The target is a YolD-like family protein from Bacillus sp. FSL K6-3431.

Target sequence: MLAVPKPKKARKESKATPKLTEEDYIEIGERISEAYEFESTITITTFRNRKHEKFTGIITGMNAGTKMIDLDTGEIDHIKISVNIIVCAIRKIPVRESGD

Starting nanobody, numbered sequentially along the chain: QVQLQESGGGLVQTGGSLRLSCKASGRTSGINLYAWSRQAPGKQREFVASIFWESGGTYYSGSVKGRFTVSRDNAKETVYLQMNDLKPEDSAVYYCAASEFFIPFLQAEFWDYWGRGTQVTVSS

The two are predicted to dock like this:
């Protein structure tokens, strides 16, 4: 199967800091907590240095002392995400896909 | 830093009501998120409810939603948990907690301050 190349666009990375509501914080906490408990896939969006980043994987650890979440994205080293910079969390909803 | 002291626990019959209090002493300018959790013997500590101090906004676990109400009194620096329609499954040590962050995680590890707990026993 030939992979279709994704166009690499230079997108404007300068954005204002997102203003989160209490409802946003509740949703983030609920989704992360559930994804951790059930070992389900989650996409976490962070905002730092005027840049959004997205990370998709399974939460393998939560460290209260450092306020960090360990995320297994399939790479050898896990991604560590500070809870201070999380602005969105979405549990992956299954979509119809070819078999694996 | 905040110090938390719970009171109001006791013995109550099924279907009864009880109100817990959590006195939050000390500086609170950076502390806006408070919660109640509970732990029954042989079980893990379970999130019950949270409240944002400044707005009064609340969030409840599914097991208590509709029966429990969390509130706060700014002048008394106190968080309350009104528990109605109590069931034997609600028997536990109830803990007050606070966090320096804005996200109400269900995991106890992300709550920075804890009270010593107050026992609630619901008899049949």
């Amino acid at each position: 199967m030939l992979a279709v190349p994704k166009p690499k666009k230079a997108r404007k990375e300068s954005k204002a800091t997102p203003k989160l509501t209490e409802e946003d914080y509740i949703e983030i906490g609920e989704r992360i907590s559930e994804a951790y408990e059930f070992e389900s896939t989650i996409t976490i969006t962070t905002f730092r240095n005027r840049k959004h980043e997205k990370f998709t994987g399974i939460i393998t650890g939560m460290n209260a002392g450092t306020k960090m979440i360990d995320l297994d994205t399939g790479e050898i080293d896990h991604i560590k995400i500070s809870v201070n910079i999380i602005v969105c969390a979405i549990r992956k909803i299954p979509v119809r896909e070819s078999g694996d | 830093q905040v110090q938390l002291q719970e009171s109001g626990g006791g013995l109550v019959q099924t279907g009864g009501s009880l109100r817990l209090s959590c006195k939050a002493s000390g500086r609170t300018s950076g502390i806006n998120l408070y919660a109640w959790s509970r732990q029954a013997p042989g079980k893990q500590r379970e999130f019950v409810a949270s409240i944002f101090w400044e707005s009064g906004g609340t969030y409840y676990s599914g097991s208590v939603k509709g029966r429990f109400t969390v509130s706060r009194d700014n002048a008394k620096e106190t968080v309350y948990l009104q528990m109605n329609d109590l069931k034997p499954e609600d028997s536990a040590v109830y803990y007050c907690a606070a966090s320096e962050f804005f996200i109400p995680f269900l995991q106890a590890e992300f709550w920075d301050y804890w009270g010593r707990g107050t026992q609630v026993t619901v008899s049949s």

All structures and binding outcomes here are predicted by computation, not measured.

The binder's Ile103 rests against target Tyr25 and Ile28, and its Phe105 against target Gly29, Ile32, Met62 and Val83. Does threonine in place of Ile103, with glutamine in place of Phe105, improve predicted binding?

No, predicted binding is far worse, and the starting design remains the parent, the design to beat. The variant has no reliable placement on the target. Both changes put polar groups against a largely hydrophobic surface, a likely cost, though their shares cannot be separated.

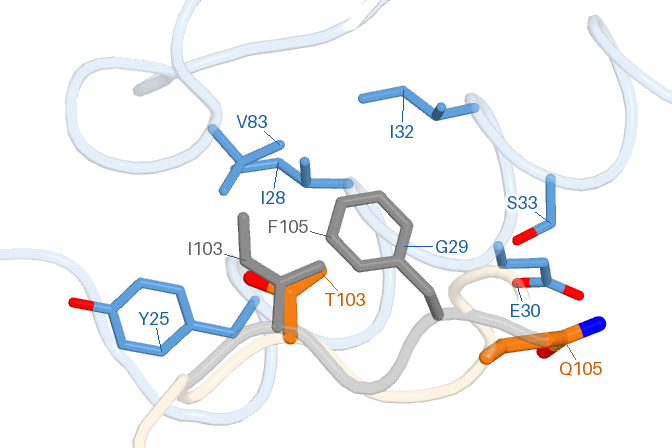
Threonine in place of Ile103 and glutamine in place of Phe105, overlaid on the parent's pose near target Tyr25, Ile28, Ile32 and Val83, with old side chains gray, new ones orange and target residues blue. These views use one predicted model apiece and draw its polar contacts as dashes; only those that persist from model to model count as bonds in the text.

The binder's Phe52 touches target Glu22 and Ile26, while its Tyr59 touches target Ile26 and hydrogen-bonds to Glu30. Is lysine in place of both Phe52 and Tyr59 an upgrade or a downgrade?

A large predicted downgrade, so the parent stays. No dependable complex emerges. Although lysines might seem suited to the nearby glutamates, losing both rings and the tyrosine's hydrogen bond probably outweighs any attraction.

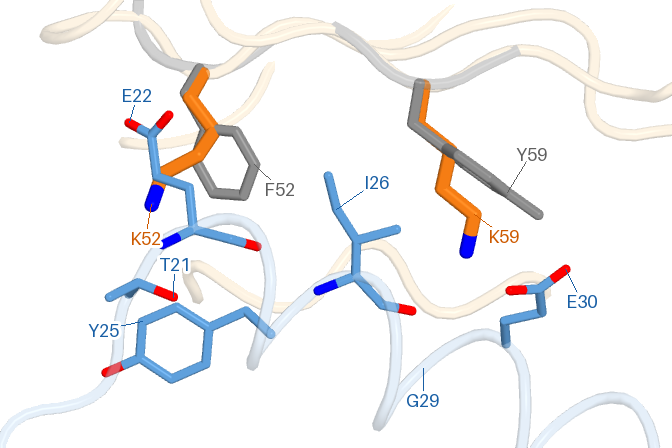
Lysines in place of Phe52 and Tyr59, overlaid on the parent's pose near target Glu22, Ile26 and Glu30.

How does lysine in place of Phe52, with valine in place of Phe105, compare with the parent? The first ring meets target Glu22 and Ile26, and the second the patch around target Ile32 and Met62.

It is expected to underperform by a wide margin and is dropped. Its position on the target is uncertain. Valine is hydrophobic but may be too short to fill the ring's space, and the lysine may also contribute.

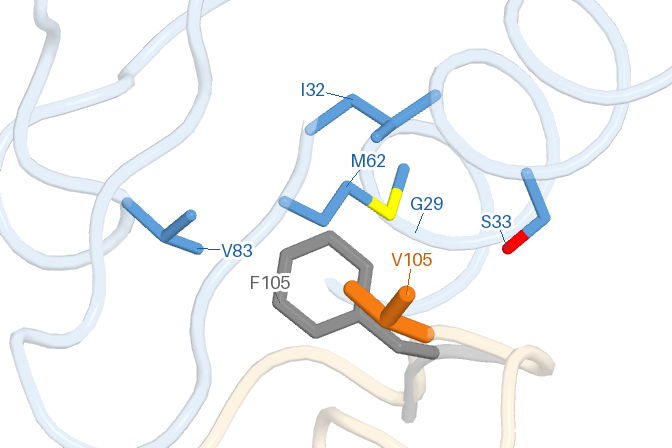
Valine in place of Phe105, near target Gly29, Ile32, Met62 and Val83.

The binder's Glu54 has no lasting target contact, and its Phe102 leans on target Tyr25. How would you rate aspartate in place of Glu54 with lysine in place of Phe102?

Beneficial, by prediction, and this becomes the parent. The binder's Asp54 also lacks a lasting contact, while its Lys102 still meets target Tyr25. Lysine may lay its carbon chain against the ring and leave its charge in water, but either change could account for the gain.

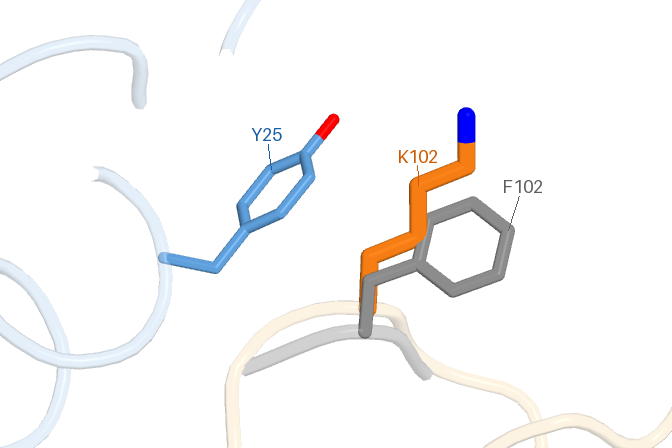
Lysine in place of Phe102, beside target Tyr25.

The binder's Lys102 touches target Tyr25, and its Glu109 touches target Ala64. Is phenylalanine in place of Lys102, with aspartate in place of Glu109, predicted to make it stick better?

No, modelled binding worsens, and neither change is kept. The restored phenylalanine meets target Tyr25, the aspartate hardly reaches target Ala64, and the binder's Tyr59 loses its packing against target Glu30. This fits a preference for a polar residue at 102, though the shorter acid could also be responsible.

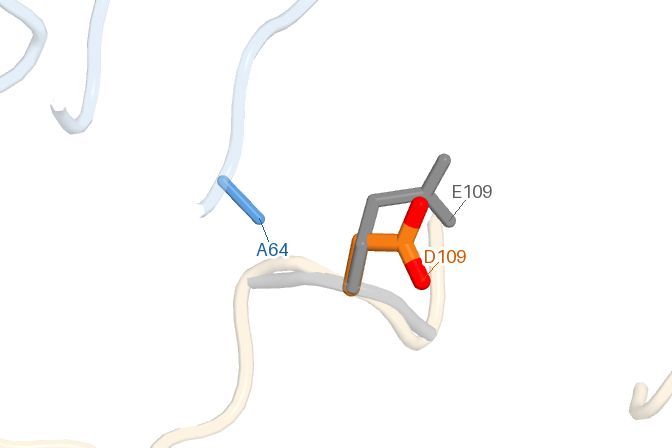
Aspartate in place of Glu109, beside target Ala64.

The binder's Phe52 lies against target Glu22 and Ile26, and its Phe110 against target Met62, Ala64, Lys67 and Val83. Is tryptophan in place of Phe52, with serine in place of Phe110, an upgrade or a downgrade?

Neither; the prediction is a sideways move, and the parent stays. Tryptophan keeps the old contacts, while serine only grazes target Met62 and Ala64. The binder's Asp112 trades its salt bridge to target Lys67 for contact with Ala64, and the binder's Glu100 now meets that lysine. Either the ring at 110 is dispensable or the other differences offset its loss.

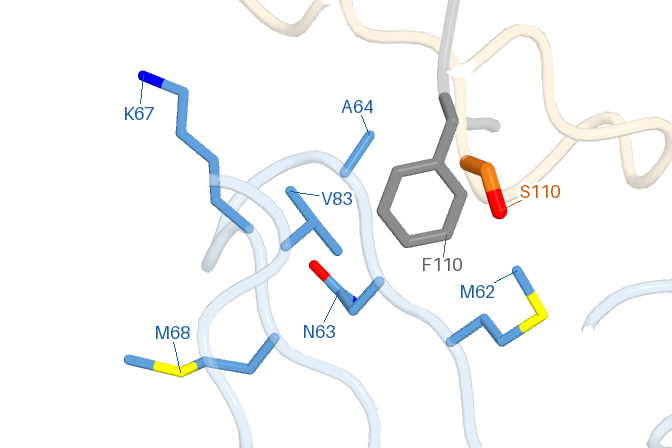
Serine in place of Phe110, near target Met62, Ala64, Lys67 and Val83.

The binder's Phe105 and Phe110 both touch target Met62 and Val83, among other residues. How does tyrosine in place of Phe105, with aspartate in place of Phe110, fare against the parent?

It is predicted to fall far short and is set aside. No convincing bound arrangement appears. Burying a hydroxyl or a charge against this hydrophobic patch would be costly, and either could explain the result.

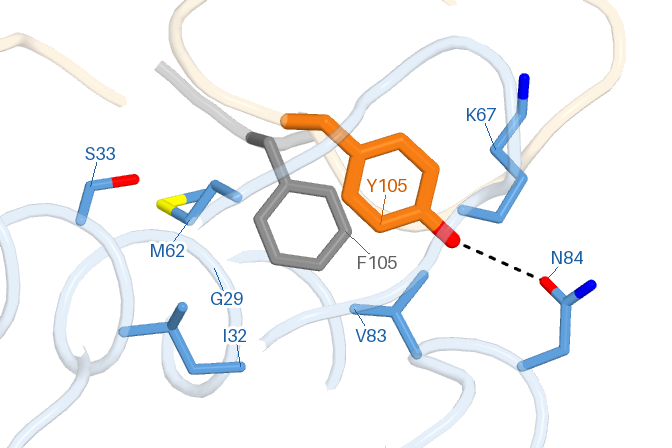
Tyrosine in place of Phe105, near target Gly29, Ile32, Met62 and Val83.

The binder's Pro104 sits against target Tyr25 and Ile26, and its Phe105 reaches from target Gly29 and Ile32 to Met62 and Val83. How would you rate tyrosine in place of Pro104 with histidine in place of Phe105?

Very harmful, by prediction, so the parent stands. The variant cannot be placed with confidence. Tyrosine may crowd the target helix and alter the loop's shape, while histidine offers a smaller, more polar ring than phenylalanine.

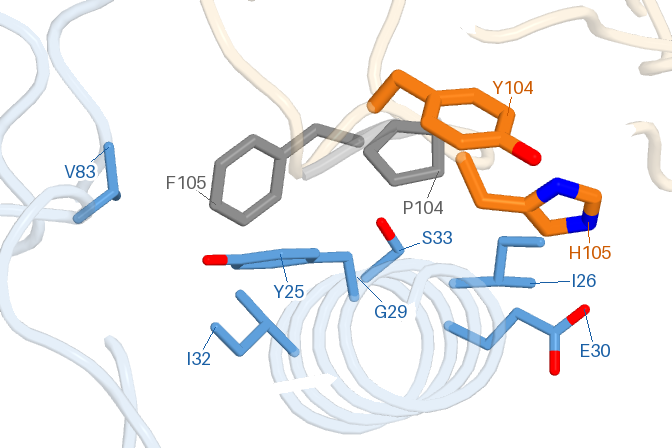
Tyrosine in place of Pro104 and histidine in place of Phe105, near target Tyr25, Ile26, Ile32 and Val83.

The binder's Gln107 hydrogen-bonds to target Ser33 and touches Tyr36 and Met62; the binder's Phe110 covers target Met62, Ala64, Lys67 and Val83. Does serine in place of Gln107, with tyrosine in place of Phe110, strengthen modelled binding?

No, it is predicted to be much weaker, and the pair is dropped. Serine only brushes target Ser33, and tyrosine retains just target Met62 and Ala64. The lost hydrogen bond and reduced packing probably both matter.

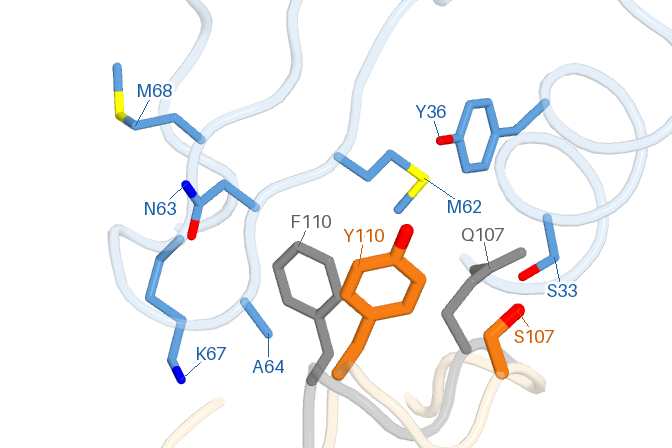
Serine in place of Gln107 and tyrosine in place of Phe110, near target Ser33, Tyr36, Met62 and Ala64.

The binder's Phe52 contacts target Glu22 and Ile26, and its Pro104 contacts target Tyr25 and Ile26. Is leucine in place of Phe52, with glycine in place of Pro104, an upgrade or a downgrade?

A steep computed downgrade, leaving the parent unchanged. Leucine keeps both contacts and adds target Glu23, while glycine makes a backbone hydrogen bond with target Tyr25. However, the binder's Phe110 leaves target Val83, and its Asp112 loses the salt bridge to target Lys67. Exchanging rigid proline for flexible glycine may loosen the CDR3 loop, though this step does not isolate that change.

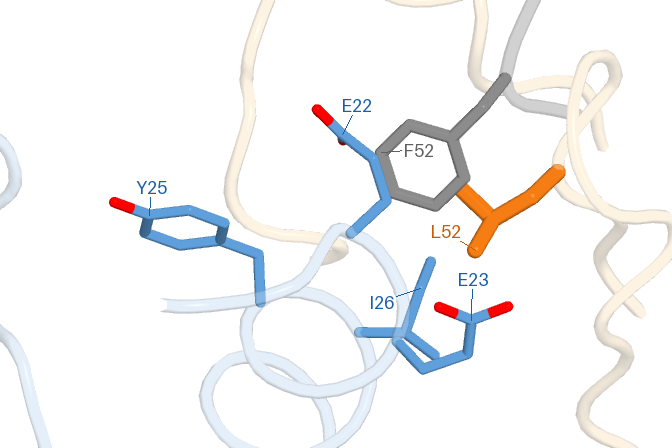
Leucine in place of Phe52, near target Glu22, Glu23 and Ile26.

How does alanine in place of Phe52, with tyrosine in place of Phe101, compare with the parent? The first ring touches target Glu22 and Ile26, and the second target Lys67, Val83 and Asn84.

It is expected to underperform and is not kept. Alanine reaches only target Glu22, tyrosine holds target Lys67 and Val83 but not Asn84, and the binder's Phe105 slips off target Gly29. Thinner packing at several points is a plausible cause.

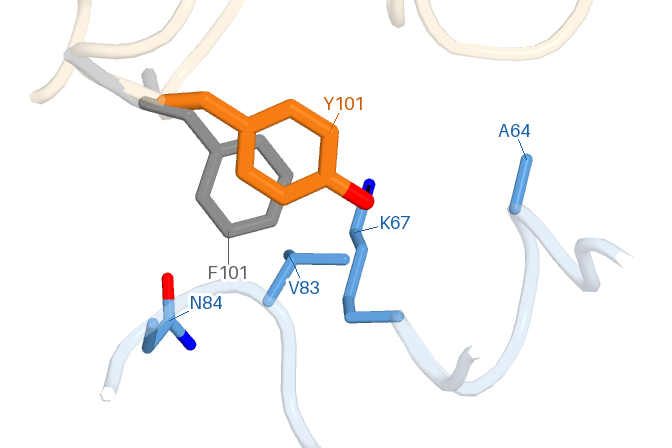
Tyrosine in place of Phe101, near target Lys67, Val83 and Asn84.

The binder's Phe52 meets target Glu22 and Ile26, and its Asp112 forms a salt bridge with target Lys67. How would you rate arginine in place of Phe52 with glutamate in place of Asp112?

Beneficial, as modelled, and both changes pass into the new parent. Arginine lies against target Glu22 and Tyr25, glutamate keeps the bridge and adds target Ala64, and the binder's Ile103 gains target Ile86. Arginine may suit its acidic neighbor, and glutamate's extra reach may help, but neither can be credited alone.

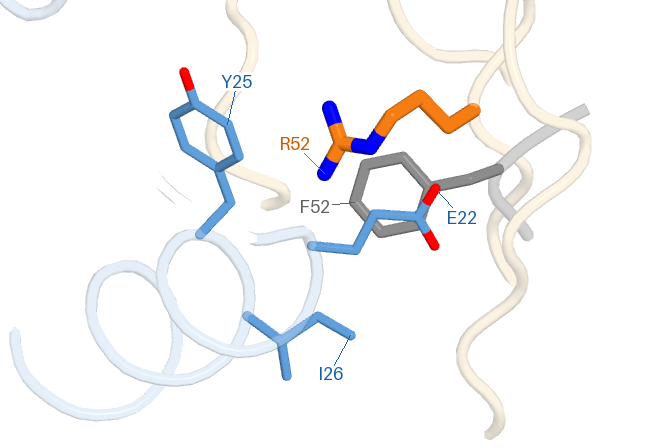
Arginine in place of Phe52, near target Glu22, Tyr25 and Ile26.

The binder's Phe101 rests on target Lys67 and Val83, while its Glu112 pairs with that lysine and touches target Ala64. Does glycine in place of Phe101, with aspartate in place of Glu112, improve predicted binding?

No, the prediction is far worse, and the parent stays. Glycine makes no stable contact, and aspartate keeps only the salt bridge. The binder's Glu100 loses its own bridge to target Lys67, and its Ile103 leaves target Ile86. Removing the ring probably costs both packing and loop support, though the shorter acid may contribute.

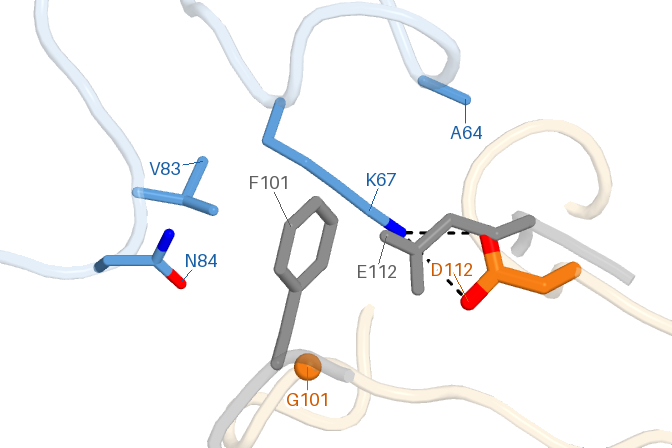
Glycine in place of Phe101 and aspartate in place of Glu112, near target Ala64, Lys67 and Val83.

The binder's Lys102 touches target Tyr25, and its Trp111 only skims target Ala64. Is aspartate in place of Lys102, with glutamine in place of Trp111, an upgrade or a downgrade?

Neither; predicted binding stays about level, and the parent is retained. Both new residues keep the old contacts. The binder's Leu106 gains target Glu30, and its Glu112 takes over from its Phe101 in packing against target Lys67. With charge reversal tolerated here, position 102 seems not to need a positive charge.

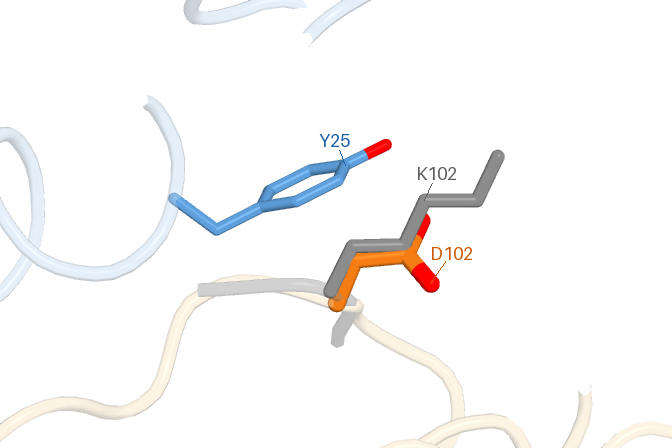
Aspartate in place of Lys102, beside target Tyr25.

The binder's Arg52 touches target Glu22 and Tyr25. Its Gln107 hydrogen-bonds to the side chain and backbone of target Ser33 and touches target Tyr36. How does tyrosine in place of Arg52, with asparagine in place of Gln107, fare against the parent?

It is expected to outperform the parent and replaces it. Tyrosine touches only target Glu22. Asparagine keeps the side-chain hydrogen bond to target Ser33 and meets Met62 instead of Tyr36. The shorter amide may fit well, but the contacts do not explain the gain or assign it to either change.

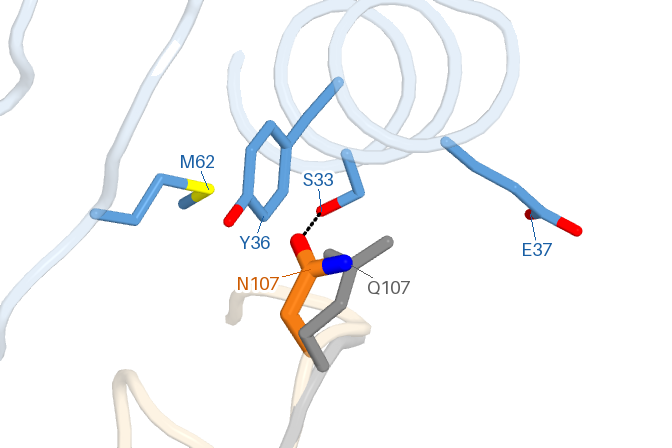
Asparagine in place of Gln107, near target Ser33, Tyr36 and Met62.

The binder's Phe101 lies against target Lys67 and Val83, and its Glu112 forms a salt bridge with that lysine. How would you rate serine in place of Phe101 with aspartate in place of Glu112?

Very harmful, as computed, so neither is kept. Serine finds no lasting contact, although aspartate preserves the bridge. The binder's Glu100 loses its bridge to target Lys67, and its Glu109 loses a backbone hydrogen bond to target Ala64. Bulk at 101 again appears important, though its loss again comes with the shorter acid.

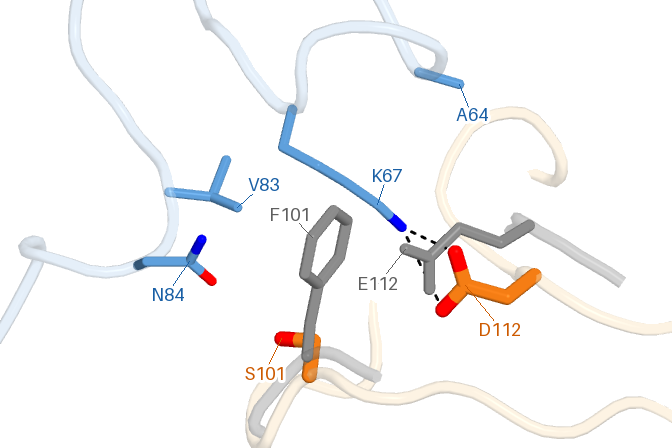
Serine in place of Phe101 and aspartate in place of Glu112, near target Ala64, Lys67 and Val83.

The best design overall carries Tyr52, Asp54, Lys102, Asn107 and Glu112. It is predicted to bind far better than the starting nanobody, with a confidently modelled interface.

Final sequence: QVQLQESGGGLVQTGGSLRLSCKASGRTSGINLYAWSRQAPGKQREFVASIYWDSGGTYYSGSVKGRFTVSRDNAKETVYLQMNDLKPEDSAVYYCAASEFKIPFLNAEFWEYWGRGTQVTVSS

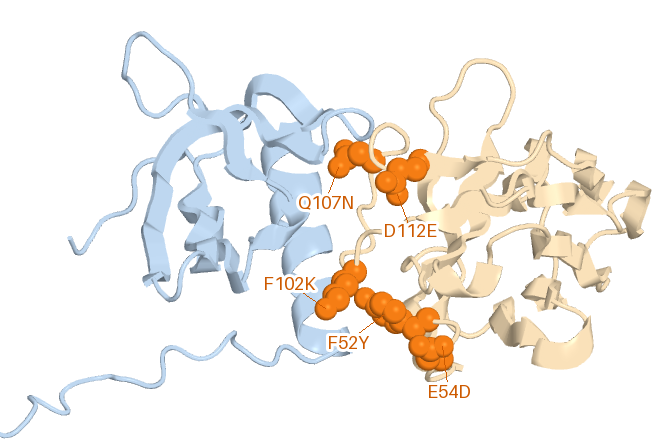
The whole final complex, with the target pale blue, the binder pale orange and side chains that differ from the start as orange spheres.

For this target, the predictions favor a hydrophobic core in the binder's CDR3: Phe101 on target Lys67 and Val83, Ile103 and Pro104 on the helix around target Tyr25, and Phe105 among target Gly29, Ile32, Met62 and Val83. The binder's Phe110 extends that surface but appears more replaceable.

Around the core, they favor an amide at binder position 107 to hydrogen-bond with target Ser33, and glutamates at 100 and 112 to pair with target Lys67. In CDR2, the best design keeps hydrogen bonds from Ser55 to target Glu22 and from Tyr59 to target Glu30. Binder position 52 accommodates large, flat groups, whether aromatic rings or arginine, while 102 accepts either charge.

Because changes come in pairs, these preferences are inferences. The designs with the poorest predicted binding point to what to avoid: tiny residues at 101, smaller or more polar ones at 103 and 105, replacing the proline at 104, serine at 107, and lysines at 52 and 59.